Interviewer: The target is a bacterial acyl-CoA thioesterase: MKYYSRHCVKPGDLNPAQRLFGGQLLAWIDEEAAIFAGCQMGTPMLVTKLMSEIDFISPACCGDVVEFGFEVVGIGQSSLTVHCEVRNKQTQQLIVQVEQIVFVALDANGKPTPHTKAGMSLEQARRATKRNREVRERRLAG

The starting minibinder is: MSDADFPPVRARIYRNEDGRFVADMTITKRGRRYTYRLISTPVGDDSNAELQALIAELSEIINRYQ

Folding the sequences together gives this model.
Amino acid sequence: MKYYSRHCVKPGDLNPAQRLFGGQLLAWIDEEAAIFAGCQMGTPMLVTKLMSEIDFISPACCGDVVEFGFEVVGIGQSSLTVHCEVRNKQTQQLIVQVEQIVFVALDANGKPTPHTKAGMSLEQARRATKRNREVRERRLAG
Amino acid sequence: MSDADFPPVRARIYRNEDGRFVADMTITKRGRRYTYRLISTPVGDDSNAELQALIAELSEIINRYQ
């Protein structure tokens, strides 16, 4: 998991209980994930299809720096599936996890279209990523 | 995860057959389960604006428990 962006939680982002609005956090997740997915698919022309499962785990407060991590976990002809984790940068505490966010690339008519990196290279990258994680885990003698 | 000050919230957002966003959300507080289903209203042809409006509605519900 790599962390690509950060937001400082400011007074304007807080609910009356002095915690970051869960909806503001989800709005940031969708925006940051769309930027990540757009870079991966080579196009900003995309829509969110699915965000599931979304788990709100711990609060964020004023002065916290929240960081957004993304990992590609699925590559389709016109779609990309991303895993998201948001954590407190200072404490490393997990704030929100979104198991899958699915984006669909669109053509000028708003129809699903194959993205420029669809096909064999995207599938190979997914398999290479999975293999690299498995190799790292095998050296866990403790 | 402690639910004393921050009750667990689990949600999913997906599209129905009409192309609207649906949000299913469960909040567990002191052993009681509260479930919500929201359906988005179109915002012109702007899918992102429609999703953001639904997220704002979810946020209002979550705030009641935090």

Designer: Every structure and outcome here is computed, with nothing measured in a lab.

Interviewer: The first round is R10D. The binder's Arg10, on its first strand, forms salt bridges with target Glu53 and Asp55. Does the replacement improve predicted binding, or is it a liability?

Designer: It's predicted to be a severe liability, and the complex can no longer be modelled with confidence. Aspartate probably turns attraction to those acidic residues into repulsion. The starting design remains the parent.

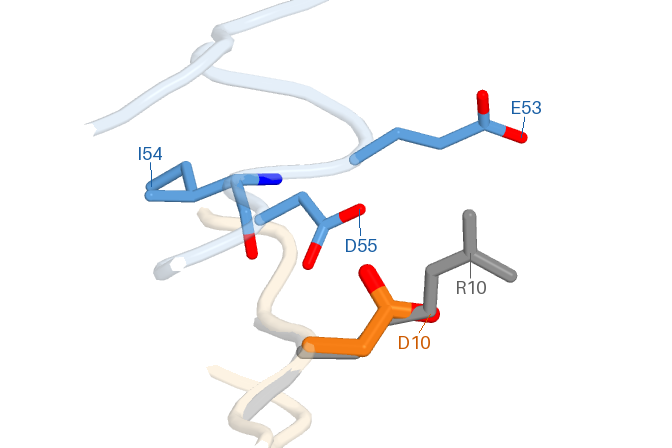
R10D beside target Glu53, Ile54 and Asp55, with the old side chain gray, the new one orange and target residues blue. These views use one predicted model apiece and draw its polar contacts as dashes; the text follows the consensus of the predictions, so the two can differ.

Interviewer: In the binder's helix, Ile55 rests against target Gly23 and Leu26. Is it correct that I55F outperforms the parent?

Designer: Correct, in the prediction. Phenylalanine keeps target Leu26 and reaches Ala27, Asp30 and Met51, so the ring seems to fill this site more completely. That apparently outweighs binder Gln52 losing its hydrogen bond to target Asp30. This becomes the parent.

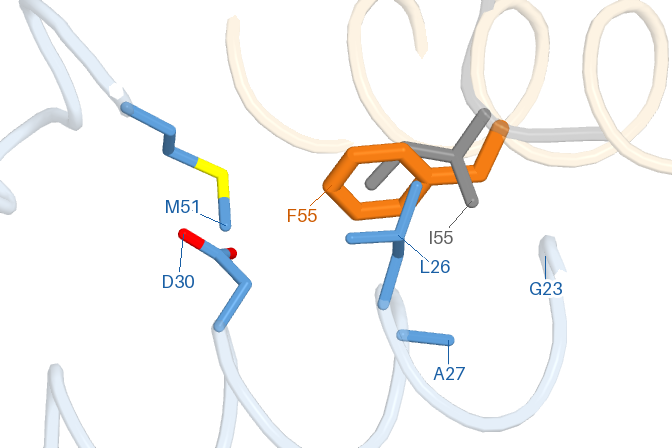
I55F with target Gly23, Leu26, Ala27, Asp30 and Met51.

Interviewer: A11E+F55W alters that ring and the binder's Ala11, which lies against target Ile54 and pairs with its backbone. Stronger or weaker?

Designer: Far weaker in the prediction, with no reliable placement on the target. Glutamate may bury a charge against a hydrophobic side chain, or tryptophan may be too bulky. I can't separate the two.

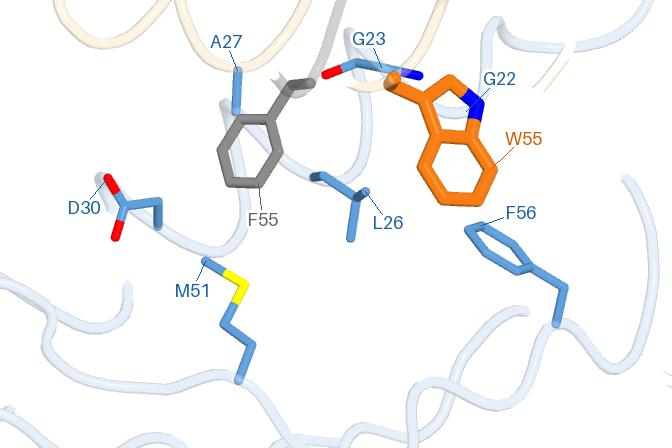
F55W among target Gly23, Leu26, Ala27, Asp30, Met51 and Phe56.

Interviewer: The binder's Ile13 touches target Met51 and Ile54, with a backbone hydrogen bond to Met51. Should I expect I13M to leave binding intact, or change it?

Designer: Expect a change for the worse. Methionine keeps its hold on target Met51 but loses Ile54, and binder Leu51 comes away from target Thr48. Branched isoleucine probably suits both the strand and the space better.

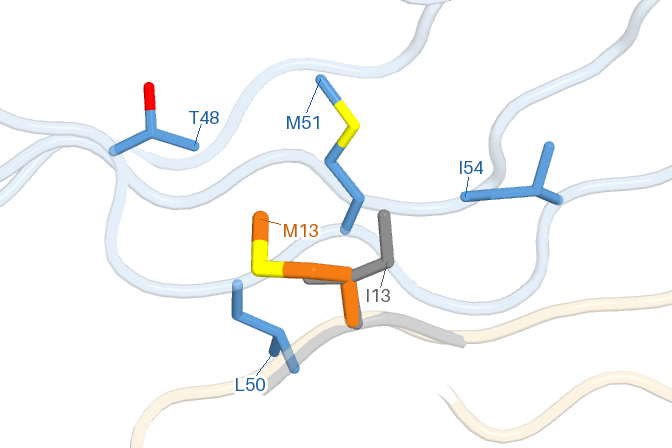
I13M near target Thr48, Leu50, Met51 and Ile54.

Interviewer: Binder Phe55 spans target Leu26, Ala27, Asp30 and Met51, while the terminal Gln66 touches target Ala17 and Phe21. How would F55L+Q66V fare?

Designer: Worse than the parent, as modelled. Leucine retains only target Leu26, and valine only Ala17. The loss fits a preference for the ring at position 55, though either replacement could be responsible.

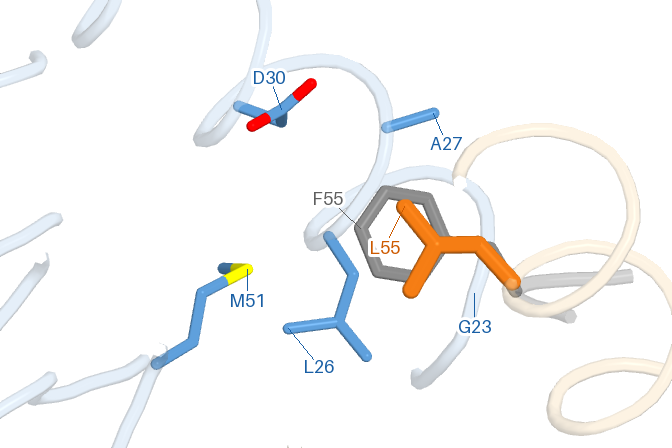
F55L with target Gly23, Leu26, Ala27, Asp30 and Met51.

Interviewer: The binder's Arg12 leans on target Ser52. Does R12S help or hurt?

Designer: Neither; it's predicted to be neutral. Serine hydrogen-bonds to target Ser52 instead, which suggests that this strand position needs neither length nor charge. The parent keeps arginine.

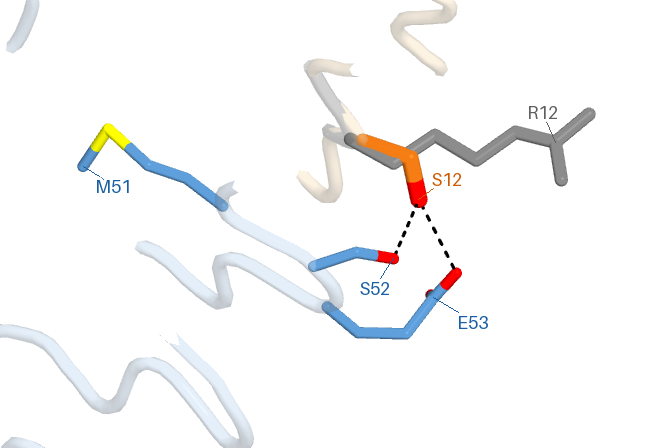
R12S beside target Met51, Ser52 and Glu53.

Interviewer: In the binder's helix, Ala56 has no consistent partner and Asn63 touches target Pro16. Is it correct that A56R+N63D beats the parent?

Designer: Correct, in the model. Asp63 hydrogen-bonds to target Asn15 and sits against Phe21, while Arg56 finds no lasting contact. Binder Ser59 also gains a hydrogen bond to the backbone of target Gly22, although other binder residues leave target Phe21. Better anchoring of the helix is plausible, but neither replacement can take sole credit. Both go into the parent.

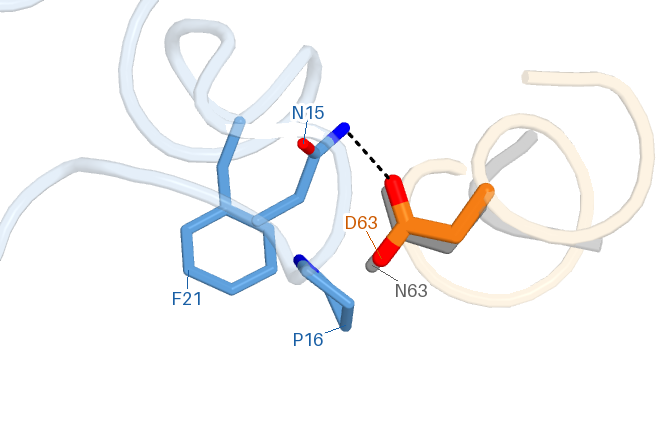
N63D with target Asn15, Pro16 and Phe21.

Interviewer: D5P+R10A replaces binder Asp5, a loop residue whose backbone hydrogen-bonds to target Arg19, and Arg10, the partner of target Glu53 and Asp55. Stronger or weaker?

Designer: Weaker, by prediction. Proline only grazes target Arg19, and alanine cannot form the salt bridges. A neutral residue at position 10 appears less damaging than an acidic one, though the proline complicates that comparison.

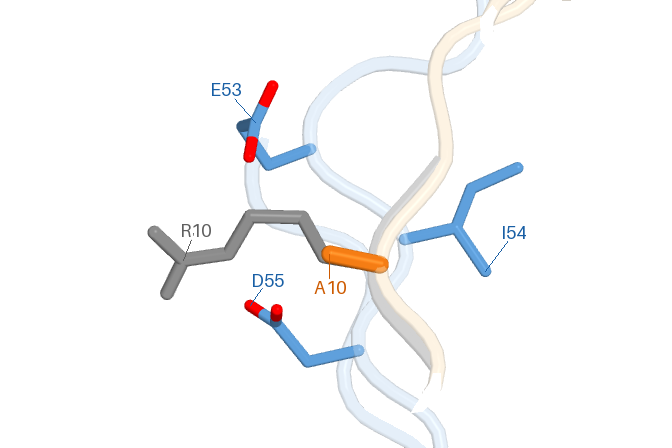
R10A beside target Glu53, Ile54 and Asp55.

Interviewer: The binder's Ser59 hydrogen-bonds to the backbone of target Gly22 and Gly23. Should I expect S59N to change binding?

Designer: Yes, the predicted change is for the worse. Asparagine bonds only to Gly23 and presses against it. Further along, binder Asp63 loses target Phe21, and binder Gln66 its hydrogen bond to target Asn15. The larger side chain may hold the helix away.

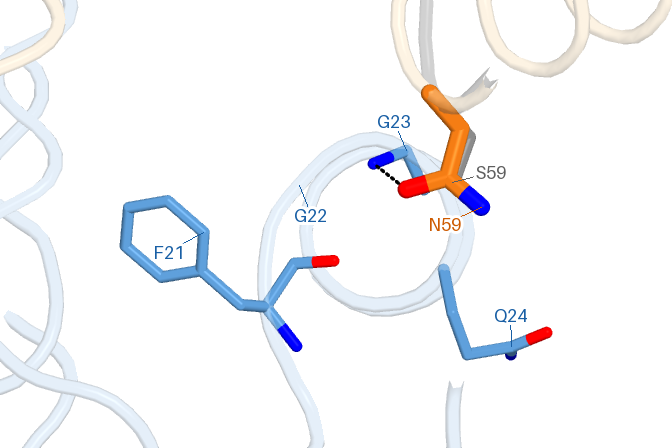
S59N near target Phe21, Gly22, Gly23 and Gln24.

Interviewer: Binder Gln52 rests on target Ala27. How would Q52P compare with the parent?

Designer: It's predicted to bind worse. Proline makes no sustained contact, and new contacts from binder Asn48 to target Val47 and Thr48 don't compensate. Lacking a backbone amide hydrogen, proline probably distorts the helix.

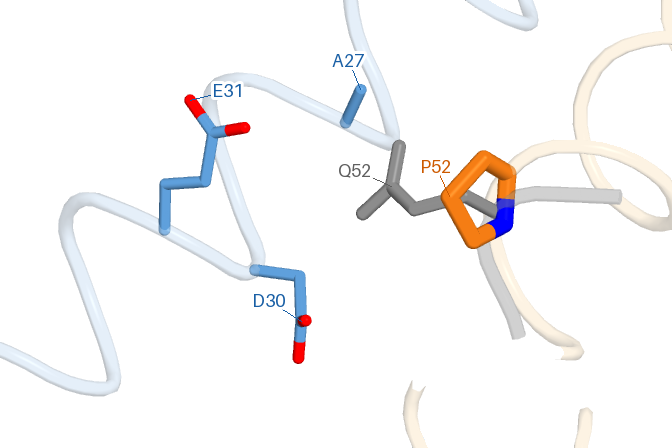
Q52P with target Ala27, Asp30 and Glu31.

Interviewer: Binder Val9 and Ile62 both touch target Phe56, and Val9 also pairs with its backbone. Is V9F+I62F an improvement or a liability?

Designer: A predicted liability. Phe9 preserves the pairing and the contact, but Phe62 no longer holds against the target's ring. The space may be too tight for both additions, though neither is tried alone.

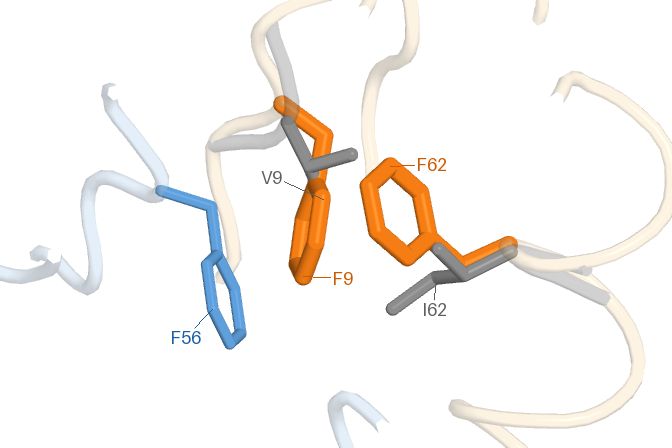
V9F+I62F around target Phe56.

Interviewer: The binder's Met1 touches target Pro59, and its Gln52 touches target Ala27. Is it correct that M1T+Q52F outperforms the parent?

Designer: Incorrect; predicted performance is on par. Phe52 spreads over target Ala27, Asp30 and Glu31, while Thr1 merely brushes target Gln93. A gain and a loss could cancel, or neither may matter much. The parent stands.

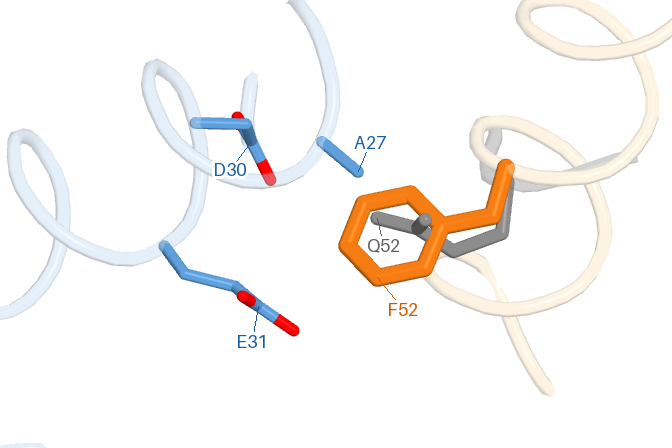
Q52F beside target Ala27, Asp30 and Glu31.

Interviewer: With Q52M alone at that contact with target Ala27, would you call the predicted binding stronger or weaker?

Designer: Neither; it's computed to be comparable. Methionine adds target Asp30, but extra hydrophobic contact on a partly acidic surface seems to offer little. Glutamine stays.

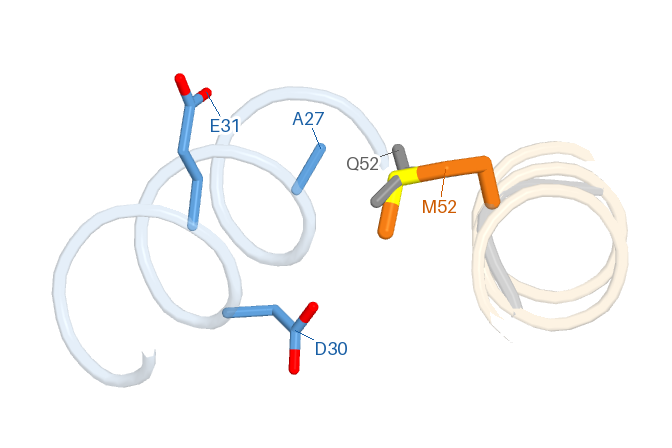
Q52M beside target Ala27, Asp30 and Glu31.

Interviewer: V9R+R10K changes the binder residues facing target Phe56 and the Glu53 and Asp55 pair, respectively. Should I expect binding to stay intact?

Designer: No, expect it to weaken. Arg9 keeps the backbone pairing and the Phe56 contact, but Lys10 bridges only to Asp55. Arginine's broader charged group may be needed to span both acids, and a charge at position 9 may also cost something.

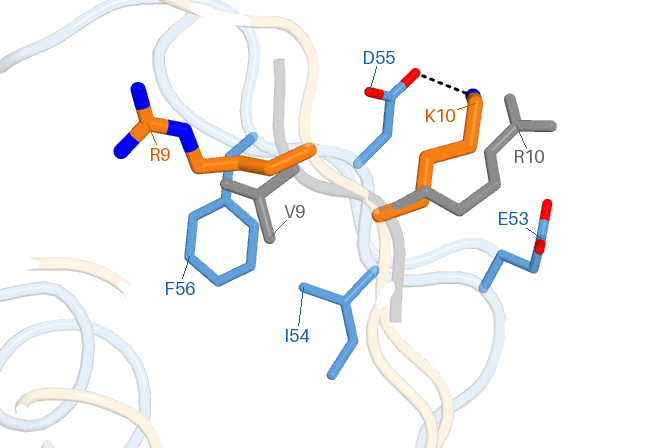
V9R+R10K along target Glu53, Ile54, Asp55 and Phe56.

Interviewer: Asp45, in a binder loop, has no regular contact with the target. How would D45N fare?

Designer: It's expected to be on par with the parent. Asparagine stays clear of the target too, so this charge seems unimportant. Aspartate is retained.

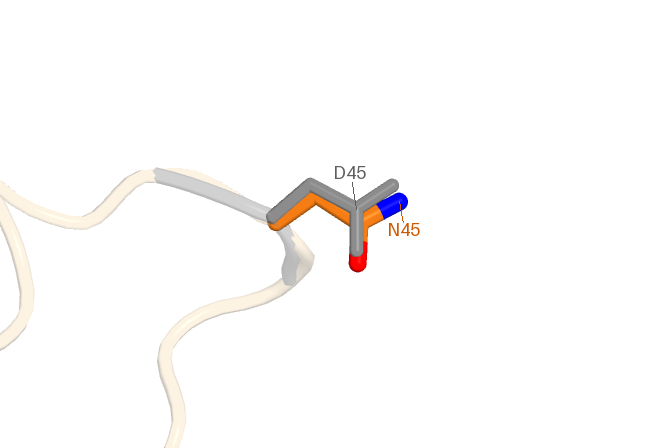
D45N, with no target residue close enough to draw.

Interviewer: Ser2, near the binder's N-terminus, also lacks a steady partner. Does S2P improve predicted binding or impair it?

Designer: Neither, the prediction says. Proline makes no lasting contact, and binder Met1 slips off target Pro59, suggesting that this contact is dispensable. The parent is unchanged.

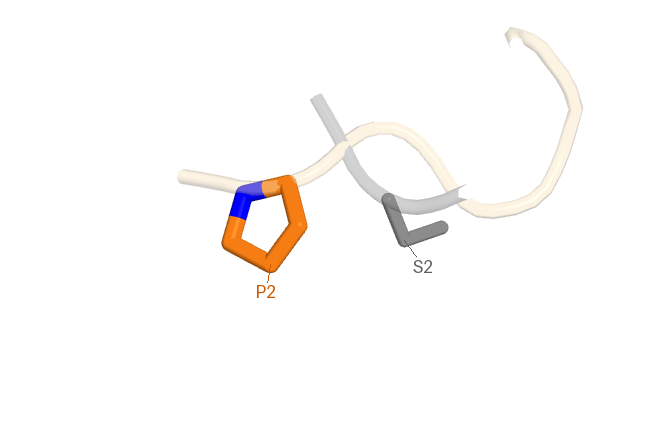
S2P, with no target residue near enough to show.

Interviewer: Asn48, in the binder's helix, just skims target Asp30. Is it correct that N48D does better than the parent?

Designer: Incorrect; they're predicted to be level. Aspartate puts a like charge near target Asp30, yet shows no clear penalty, perhaps because the contact is marginal and water screens it. Asparagine stays.

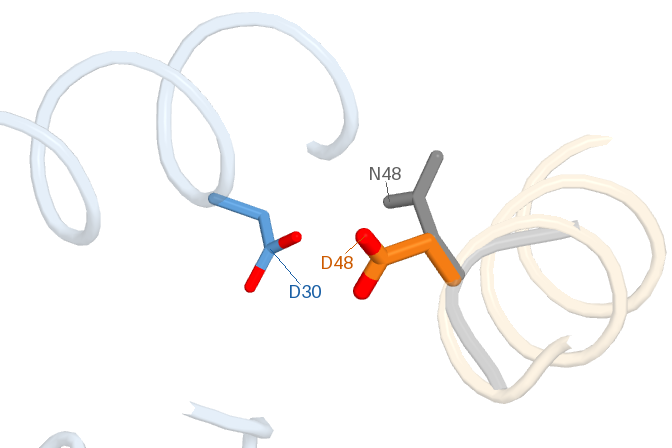
N48D near target Asp30.

Interviewer: S59G removes the binder side chain that hydrogen-bonds to the backbone of target Gly22 and Gly23. Stronger or weaker?

Designer: Stronger, as modelled. Glycine makes little contact itself, but binder Leu58 now reaches target Leu26, and binder Glu60 reaches target Phe21. Glycine beats serine, which beats asparagine, so a close approach of the helix probably matters more than those hydrogen bonds. This becomes the parent.

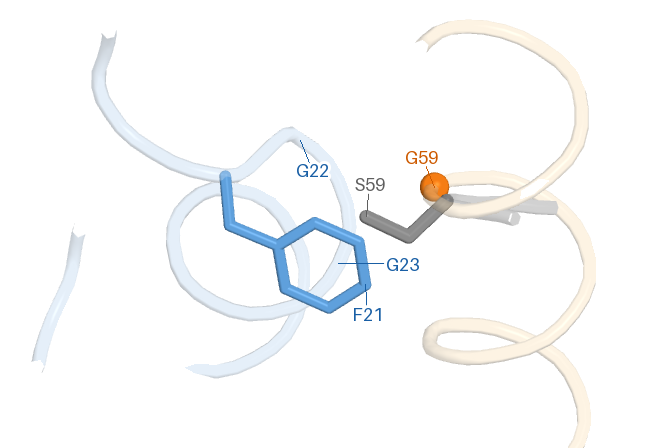
S59G facing target Phe21, Gly22 and Gly23.

Interviewer: Which design comes out best overall?

Designer: The one carrying I55F+A56R+S59G+N63D, predicted to bind far better than the start, with a confidently modelled interface: MSDADFPPVRARIYRNEDGRFVADMTITKRGRRYTYRLISTPVGDDSNAELQALFRELGEIIDRYQ

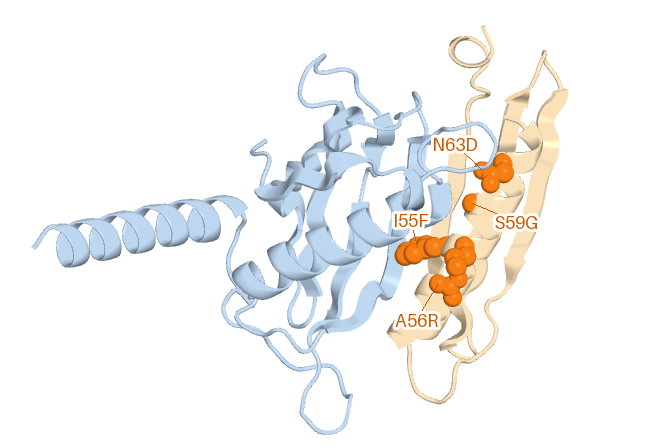
The whole final complex, with the target pale blue, the binder pale orange and side chains that differ from the start as orange spheres.

Interviewer: What does this target want from a binder?

Designer: The predictions favor a strand paired with the target's Met51 to Phe56 stretch. On it, the best design has compact hydrophobic residues at binder positions 9 and 11, isoleucine at 13, and arginine at 10 to engage target Glu53 and Asp55. Binder Phe6 covers target Phe56 through Pro59, though it is never varied.

On the binder's helix, they favor phenylalanine at 55 against target Leu26 and Met51, and glycine at 59 opposite target Gly22 and Gly23. Binder Ile62 meets target Phe56. Binder Arg56 and Asp63 are favored as a pair; in the final model both touch target Phe21, and Asp63 hydrogen-bonds to target Asn15. Binder positions 2, 12, 45 and 48 tolerate the replacements tried, and 52 accepts large side chains.

The predictions argue against an acid at 10, methionine at 13, proline at 52 and added bulk at 59. Less certainly, since these come in combinations, they disfavor a charge at 9 or 11, alanine or lysine at 10, leucine or tryptophan at 55, and rings at both 9 and 62.